# Antibody Fv variants against a glutaredoxin domain-containing protein

The target was a glutaredoxin domain-containing protein from Saccharomycetales: MFEFITSWFKSEPISPKIIEDINSTINSHKVVVYSKTYCPYCKSTKELFGKLNQDFKVVELDNVSDGSVIQRGLKEITGQGTVPNIFINGKQIGGNSDLQSLYSQGKLLGLLA

The starting Fv, with heavy (HC) and light (LC) chains each numbered sequentially, was: VH: QVQLQESGPGLVKPSETLSLTCTVSGFSIKYSQSHWVRQAPGKGLEWLGVIVNEDFAVYNTPFTSRLTISVDTSKNQFSLKLSSVTAADTAVYYCARPDYSGLMHWGQGTLVTVSS VL: EIVLTQSPDFQSVTPKEKVTITCRASQSVDDVLHWYQQKPDQSPKLLIKHASTLQSGIPSRFSGSGSGTDFTLTINSLEAEDAATYYCQQFWIDIGTFGQGTKLEIK

Structure prediction before any mutation:
């Protein structure tokens, strides 16, 4: 009983394959958004890229079998455990508020060019 | 393969409007950004502006009152209009844009001379 | 407005030598700084994107470095075909601007 409870609350180590897959994804596409389909901030992020006619890769973490492990892997790599988690040119931008701030400051078009 | 071709009049009279079209093949201009750049004879490159879609364009500060960039996705073309031209607007005009991989493609350029 | 100042304006160089061109921005442009090559009567050609990312099809003798305000383009072993004018470009704050250019000629 206690062993099951203790094991259930402990997070497992992030496998090197998960980290490799994340790095492969963010380096294979100009824009990558780690997302959940029900998240309003994720919707806002997608809408902004759509407004800018920017293609993006979306990974809907609620729709993939290892989504929670991927999200933990993103937190390990970037320090951010929340969605959206946004990458442009292989570099983390942050969340929706960070993206919207870049847009309002006129800094987003240059990153997307 | 992506190709860009500038077209339009090579001679424009002072005070009139310079009008150019960039025709794109091998890639849909619906995606990403489309740029205009010019180069006066013997001078450096000067960025004019960028268009994302019919509702969103950004112009270099000296040109904000004279320059309009537009897009026609049905013809896969984007265009430049520069009003009230002077001899200082004589230049080779280039269109440029990235493809899906982010590789920048440039037109061959077209010389526009502003002269009476 | 962000001003890019290149150095030198002109350089006469010997093949096989290492060439360094600098670009200084009047304010930080983060890493949104690109390098172009332009040969006479040709369109500009993108060499380096985002300060250091070598573009596909560009020889590995070209490299870029820097961030913020100070950037460098390096040609490690100059070839005769590298005679051209080189421009830095920033696109950090909405408005793209080019440096004034650096012309390289072969001795």
């Amino acid at each position: 009983m206690f062993e099951f409870i203790t094991s259930w609350f402990k997070s497992e180590p992030i496998s090197p394959k998960i980290i490799e897959d994340i790095n492969s994804t963010i380096n294979s596409h100009k824009v990558v958004v780690y997302s959940k389909t029900y998240c309003p901030y994720c919707k806002s992020t997608k809408e902004l890229f759509g407004k800018l006619n920017q293609d993006f890769k979306v990974v809907e973490l609620d729709n993939v079998s290892d989504g929670s492990v991927i999200q933990r892997g993103l937190k390990e790599i970037t320090g951010q455990g929340t969605v959206p988690n946004i990458f442009i040119n292989g570099k983390q931008i942050g969340g929706n508020s960070d993206l919207q701030s870049l847009y309002s400051q006129g800094k987003l078009l240059g990153l997307l060019a | 393969q992506v190709q860009l071709q500038e077209s339009g009049p090579g001679l424009v009279k002072p005070s009139e409007t310079l009008s150019l079209t960039c025709t794109v093949s091998g890639f849909s201009i619906k995606y990403s950004q489309s740029h205009w750049v010019r180069q006066a004879p013997g001078k450096g490159l000067e960025w004019l502006g960028v268009i994302v879609n019919e509702d969103f364009a950004v112009y270099n500060t000296p040109f904000t009152s004279r320059l309009t960039i537009s897009v026609d996705t049905s013809k896969n073309q984007f265009s430049l209009k520069l009003s009230s031209v002077t001899a200082a607007d004589t230049a080779v005009y280039y269109c440029a844009r990235p493809d899906y991989s982010g590789l920048m493609h440039w037109g061959q350029g077209t010389l526009v001379t502003v002269s009476s | 407005e962000i001003v890019l100042t290149q150095s030198p304006d002109f350089q006469s160089v010997t093949p096989k030598e290492k060439v360094t061109i600098t670009c200084r921005a009047s304010q930080s442009v983060d890493d949104v700084l690109h390098w172009y090559q332009q040969k006479p009567d040709q369109s500009p050609k993108l060499l380096i994107k985002h300060a250091s990312t070598l573009q596909s099809g560009i020889p590995s003798r070209f490299s870029g470095s820097g961030s913020g305000t100070d950037f460098t383009l390096t040609i490690n072993s100059l070839e005769a075909e590298d005679a051209a004018t080189y421009y830095c470009q920033q696109f950090w704050i909405d408005i793209g601007t080019f440096g004034q250019g650096t012309k390289l000629e072969i001795k």

All structures and effects on binding were computed rather than measured, so they may be mistaken.

1. The first design paired HC V52I with LC D30E, and it underperformed the starting sequence in silico. HC Val52 had rested against target Leu52, Asn53 and Leu109, while LC Asp30 had formed a salt bridge with target Lys91. The variant could not be placed reliably on the target. Either larger side chain may have disturbed the fit, and the start remained the parent sequence.

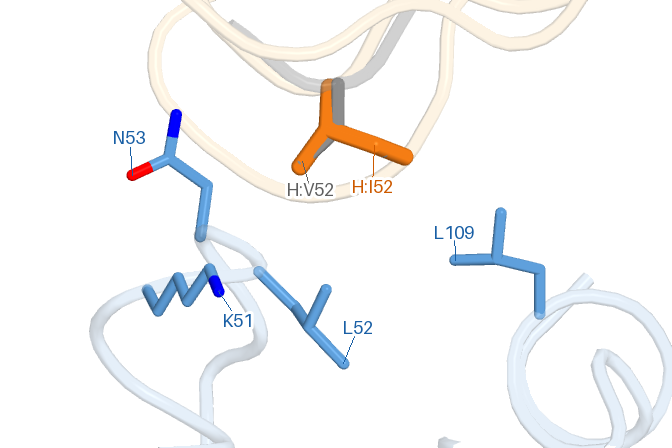
HC V52I, with the old side chain gray, the new one orange, and target Lys51, Leu52, Asn53 and Leu109 blue. Dashes in these pictures mark polar contacts in a single prediction; the description keeps to bonds found in a majority of the models.

2. HC S32G with LC D31Q was computed to be favorable. HC Gly32 kept serine's backbone hydrogen bond to target Asn53, which HC Tyr31 now also contacted. LC Gln31 only grazed target Lys91, where aspartate had made a salt bridge. Glycine may have let the loop settle, but neither replacement was tested alone. Both entered the parent sequence.

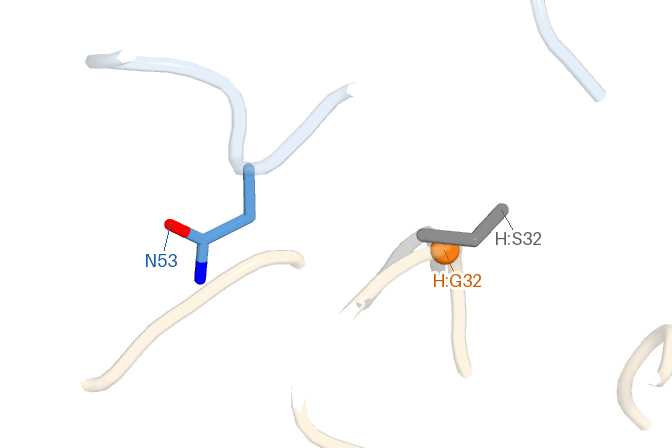
HC S32G beside target Asn53.

3. For HC G32P, the predicted effect was negative. Proline lay against target Asn53 and Gln54, but glycine's backbone hydrogen bond to Asn53 disappeared, as did HC Tyr31's contact with that residue. Proline's rigid ring and missing amide hydrogen probably suited this backbone pairing poorly.

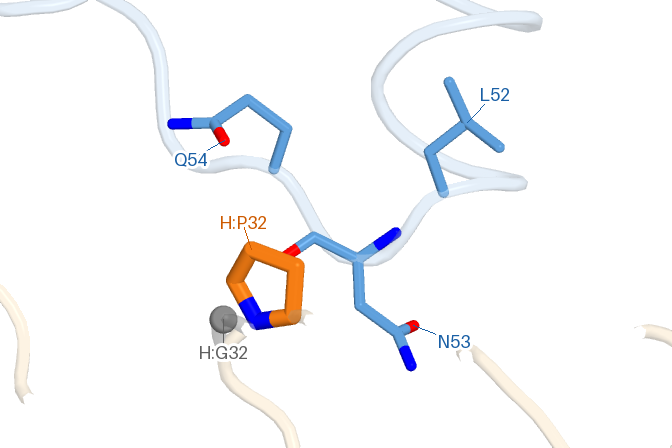
HC G32P with target Leu52, Asn53 and Gln54.

4. LC F91Y was computed to be about neutral and was not kept. Tyrosine covered target Leu109, Gly110 and Ala113 just as phenylalanine had, while HC Tyr31 lost contact with target Asp55. In this background, the added hydroxyl appeared to offer little.

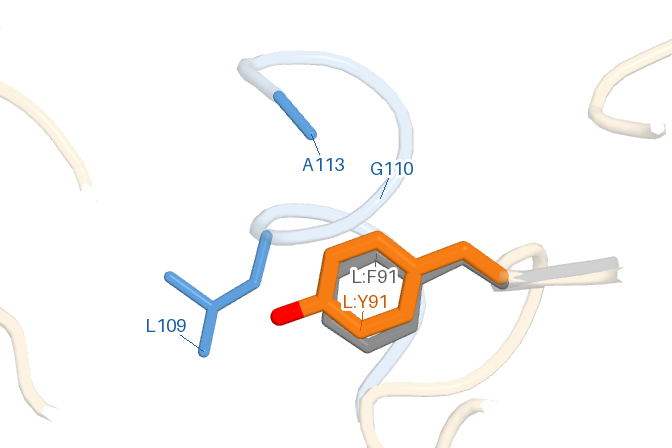
LC F91Y with target Leu109, Gly110 and Ala113.

5. HC Q33L underperformed badly in silico. HC Gln33 had hydrogen-bonded to the backbone of target Leu109 and nestled against Leu109 and Ala113. With leucine, no dependable binding arrangement emerged. Leucine is similar in size but has no side-chain amide, which suggested that the hydrogen bond mattered.

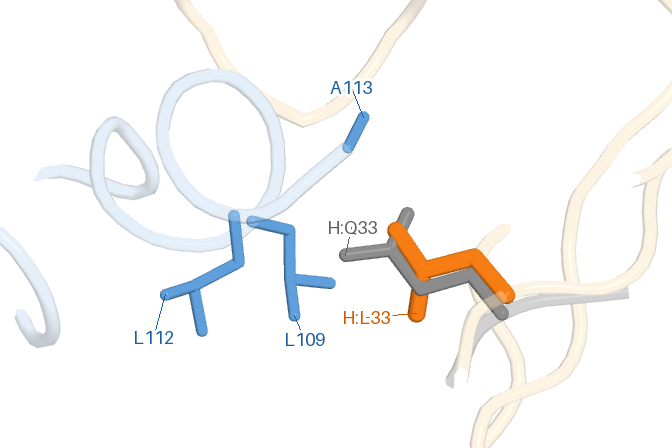
HC Q33L near target Leu109, Leu112 and Ala113.

6. Combining HC Q33I with HC V52H was computed to be strongly unfavorable. Isoleucine removed the amide that reached the backbone of target Leu109, and histidine put a polar ring where valine had met target Leu52. The modelled complex was too uncertain to show which mattered more.

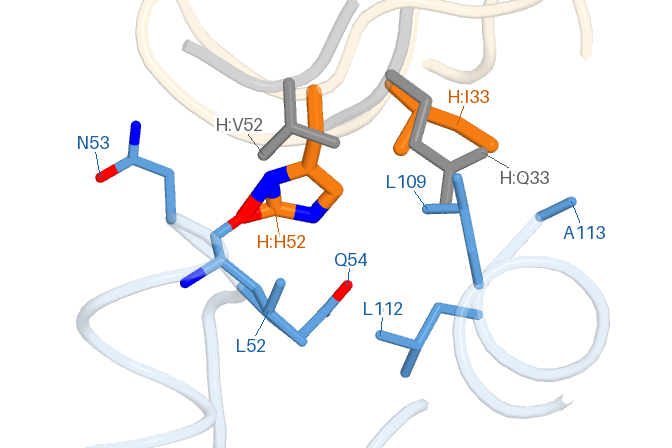
HC Q33I and HC V52H with target Leu52, Asn53, Leu109 and Ala113.

7. The predicted effect of HC Q33L with HC V52L was strongly negative, and the Fv found no convincing position. Leucine preserved the hydrophobic character facing target Leu52, but did not compensate for losing HC Gln33. Because HC Q33L was so damaging alone, this design said little about HC Leu52.

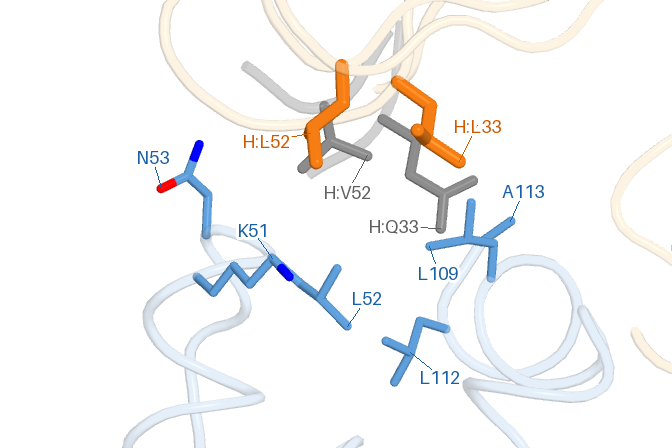
HC Q33L and HC V52L with target Leu52, Asn53, Leu109 and Ala113.

8. A design carrying HC Q33L and LC I93N underperformed by a wide margin in silico. LC Ile93 had leaned on target Lys107, but no trustworthy structure showed what asparagine did instead. The loss of HC Gln33 was probably enough to explain the result.

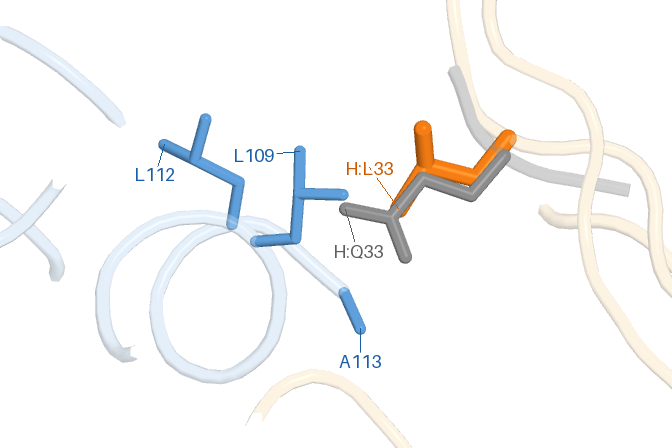
HC Q33L alongside target Leu109, Leu112 and Ala113.

9. HC V52G with LC W92F roughly matched the parent sequence in silico. HC Gly52 kept the backbone hydrogen bond to target Asn53 but gave up target Leu52, and LC Phe92 reached target Lys107 but no longer Leu111. Other contacts were lost too, while HC Val58 met target Leu109 and HC Gly32 gained a backbone hydrogen bond to target Asn53. These shifts may have balanced out, and neither replacement was retained.

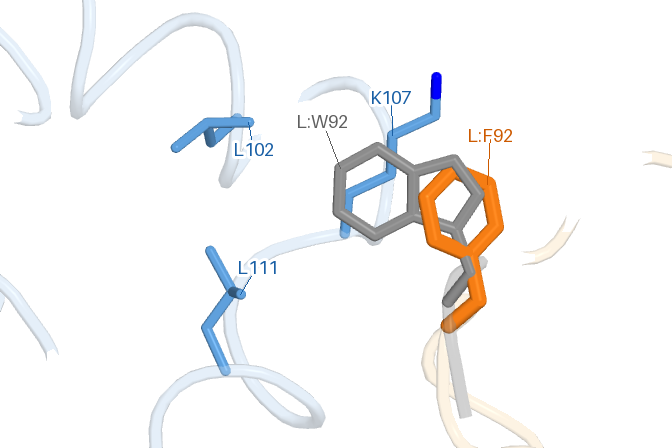
LC W92F with target Leu102, Lys107 and Leu111.

10. HC Q33P was computed to be highly unfavorable and yielded no credible complex. Proline could not supply glutamine's side-chain hydrogen bond to target Leu109, and it may also have strained the HC backbone.

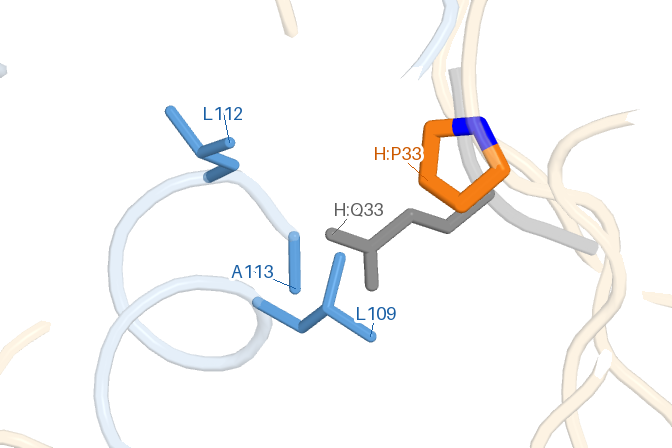
HC Q33P near target Leu109, Leu112 and Ala113.

11. With HC P98R, the predicted effect was negative. HC Pro98, in CDR-H3, had made no consistent contact with the target, and the variant's placement was uncertain, so contacts did not explain the result. Proline may have helped shape the loop, or arginine may have lacked room.

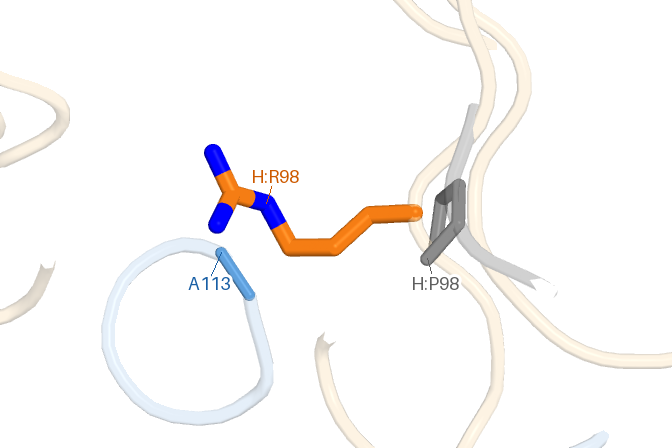
HC P98R with target Ala113.

12. HC I29L together with HC K30G left the prediction essentially unchanged, and the parent sequence stayed. HC Ile29 had made no lasting target contact, whereas the backbone of HC Lys30 had hydrogen-bonded to target Asn53. Both new residues merely brushed that asparagine, which gained a contact with HC Val52 and lost one with HC Tyr31. Neither original side chain seemed essential.

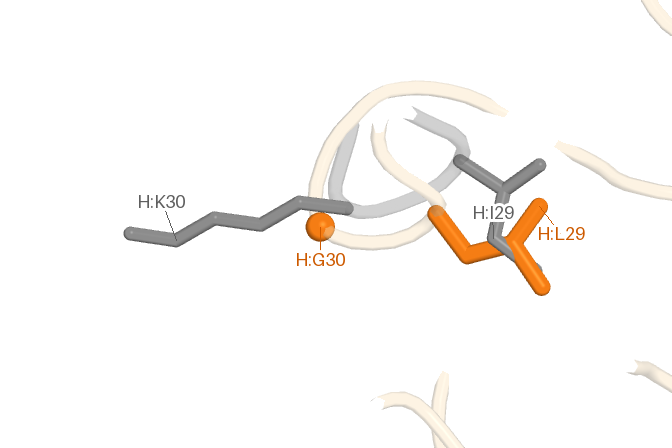
HC I29L and HC K30G, with no target residue close enough to draw.

13. LC I93D outperformed the parent sequence in silico and was carried forward. Isoleucine had lain against target Lys107, whereas aspartate only skimmed target Gly106. Its neighbor LC Asp94, however, now contacted target Lys107 and hydrogen-bonded to its backbone, and HC Val52 reached target Leu109. A better-seated CDR-L3 plausibly outweighed the contacts lost between LC Val32 and target Gly110, and between LC Trp92 and target Leu111.

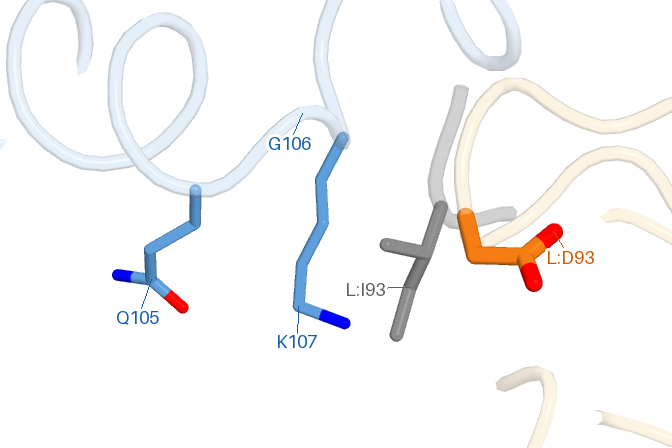
LC I93D with target Gln105, Gly106 and Lys107.

14. Lengthening that side chain with LC D93E was computed to be unfavorable. LC Glu93 made a backbone hydrogen bond to target Gly106, and LC Val32 and LC Phe91 gained contacts. Yet LC Asp94 lost its bond to the backbone of target Lys107, and packing was lost at HC Val52 and LC His50. With the charge unchanged, geometry seemed the likelier cause.

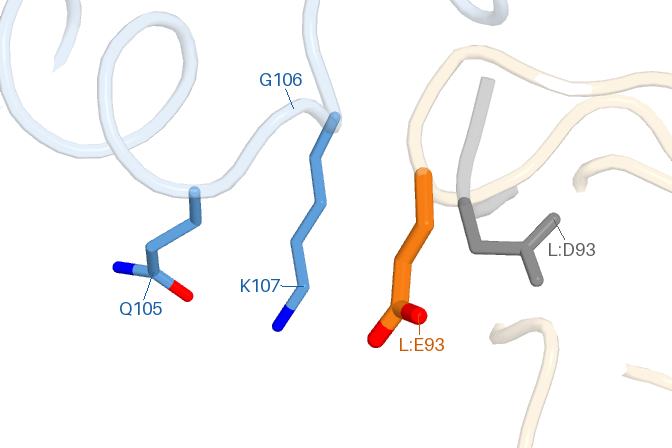
LC D93E with target Gln105, Gly106 and Lys107.

15. HC V52Y had a strongly negative predicted effect. Valine had fitted against target Leu52 and Leu109, and the tyrosine variant could not be positioned with any certainty. Since glycine had been tolerated here in a paired replacement, crowding by the large ring was a better explanation than a strict need for valine.

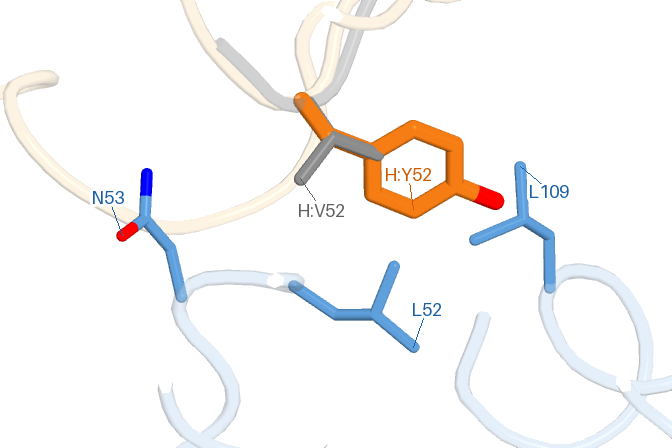
HC V52Y laid onto the parent sequence's pose, with target Leu52, Asn53 and Leu109.

16. LC F91Y, now in the background containing LC Asp93, was computed to be favorable and joined the parent sequence. Here phenylalanine had contacted only target Gly110 and Ala113, and tyrosine added Leu109. LC Val32 regained target Gly110, and LC His50 took over from LC Lys49 in bonding to the backbone of target Ala113. HC Gly32 lost its bond to target Asn53, and HC Gln33 its contact with target Ala113. The contrast with design 4 suggested that tyrosine's value depended on the surrounding loop.

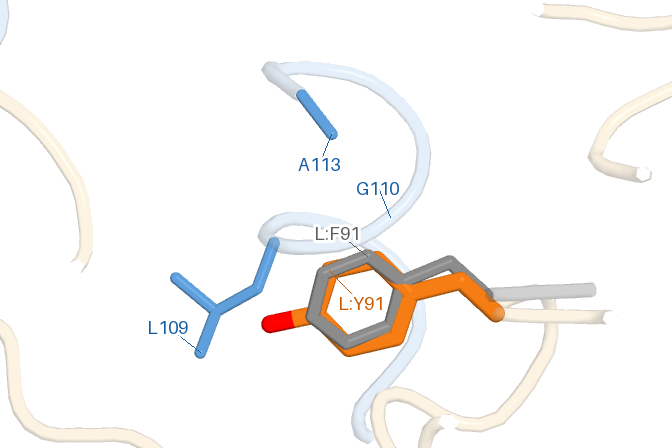
LC F91Y beside target Leu109, Gly110 and Ala113.

17. In silico, LC D94Y severely underperformed. LC Asp94 had hydrogen-bonded to the backbone of target Gly106, Lys107, Leu109 and Gly110, and without it no well-defined complex was predicted. A compact carboxylate can gather several backbone amides around itself, which a bulky phenol probably could not imitate.

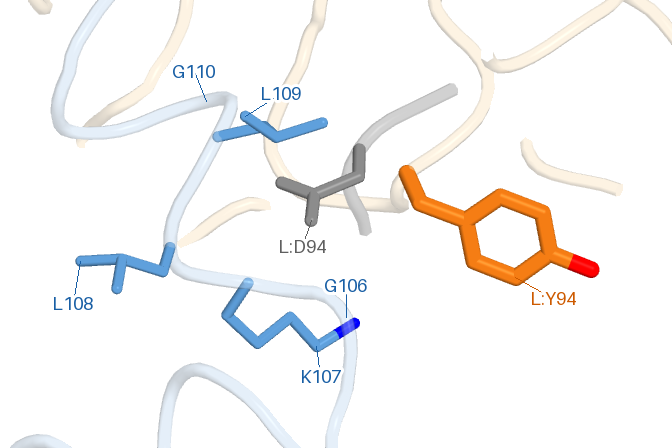
LC D94Y with target Gly106 through Gly110.

18. For HC K30T with HC Y31R, the predicted effect was negative, and neither was kept. HC Thr30 preserved the backbone hydrogen bond to target Asn53. HC Arg31 traded tyrosine's contact with that residue for a salt bridge to target Asp55. The ion pair may not have repaid the lost aromatic contact, although the two replacements could not be separated.

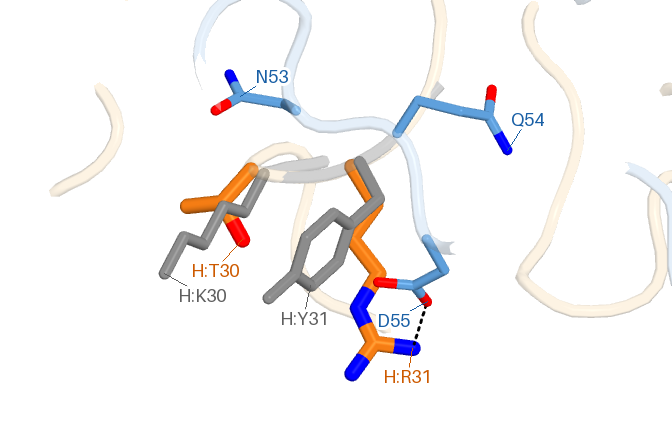
HC K30T and HC Y31R with target Asn53, Gln54 and Asp55.

Design 16 was the best overall, carrying HC S32G, LC D31Q, LC F91Y and LC I93D. It far outperformed the start in silico, and its interface was predicted with moderate confidence.

Its sequence was: VH: QVQLQESGPGLVKPSETLSLTCTVSGFSIKYGQSHWVRQAPGKGLEWLGVIVNEDFAVYNTPFTSRLTISVDTSKNQFSLKLSSVTAADTAVYYCARPDYSGLMHWGQGTLVTVSS VL: EIVLTQSPDFQSVTPKEKVTITCRASQSVDQVLHWYQQKPDQSPKLLIKHASTLQSGIPSRFSGSGSGTDFTLTINSLEAEDAATYYCQQYWDDIGTFGQGTKLEIK

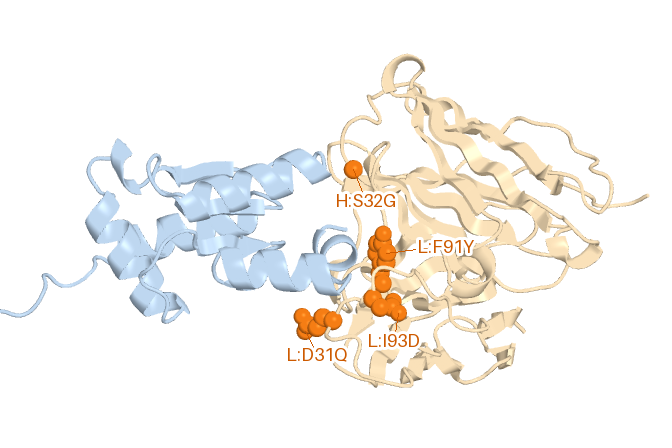
The final complex, with the target pale blue, the binder pale orange, and side chains that differ from the start as orange spheres.

Above all, the predictions favored polar side chains able to bond to the backbone near the target's C-terminus: glutamine at HC 33 and aspartate at LC 94. Around these they favored aromatic residues at LC 91 and LC 92, with aspartate preferred at LC 93 and, in its presence, tyrosine at LC 91. A small residue at HC 52 suited the hydrophobic patch at target Leu52 and Leu109. HC Phe56 also covered that patch, while HC Asn53 bonded to target Lys51 and LC His50 to target Asn89, though none of these three binder positions was varied. At the edges, the best design kept HC Tyr31 against target Asn53 and LC Asp30 paired with target Lys91.

The predictions disfavored hydrophobic residues or proline at HC 33, bulky rings at HC 52 or LC 94, proline at HC 32, arginine at HC 98, and glutamate in place of LC Asp93. Salt bridges alone were a poor guide, since one design improved in silico while losing one and another declined while gaining one.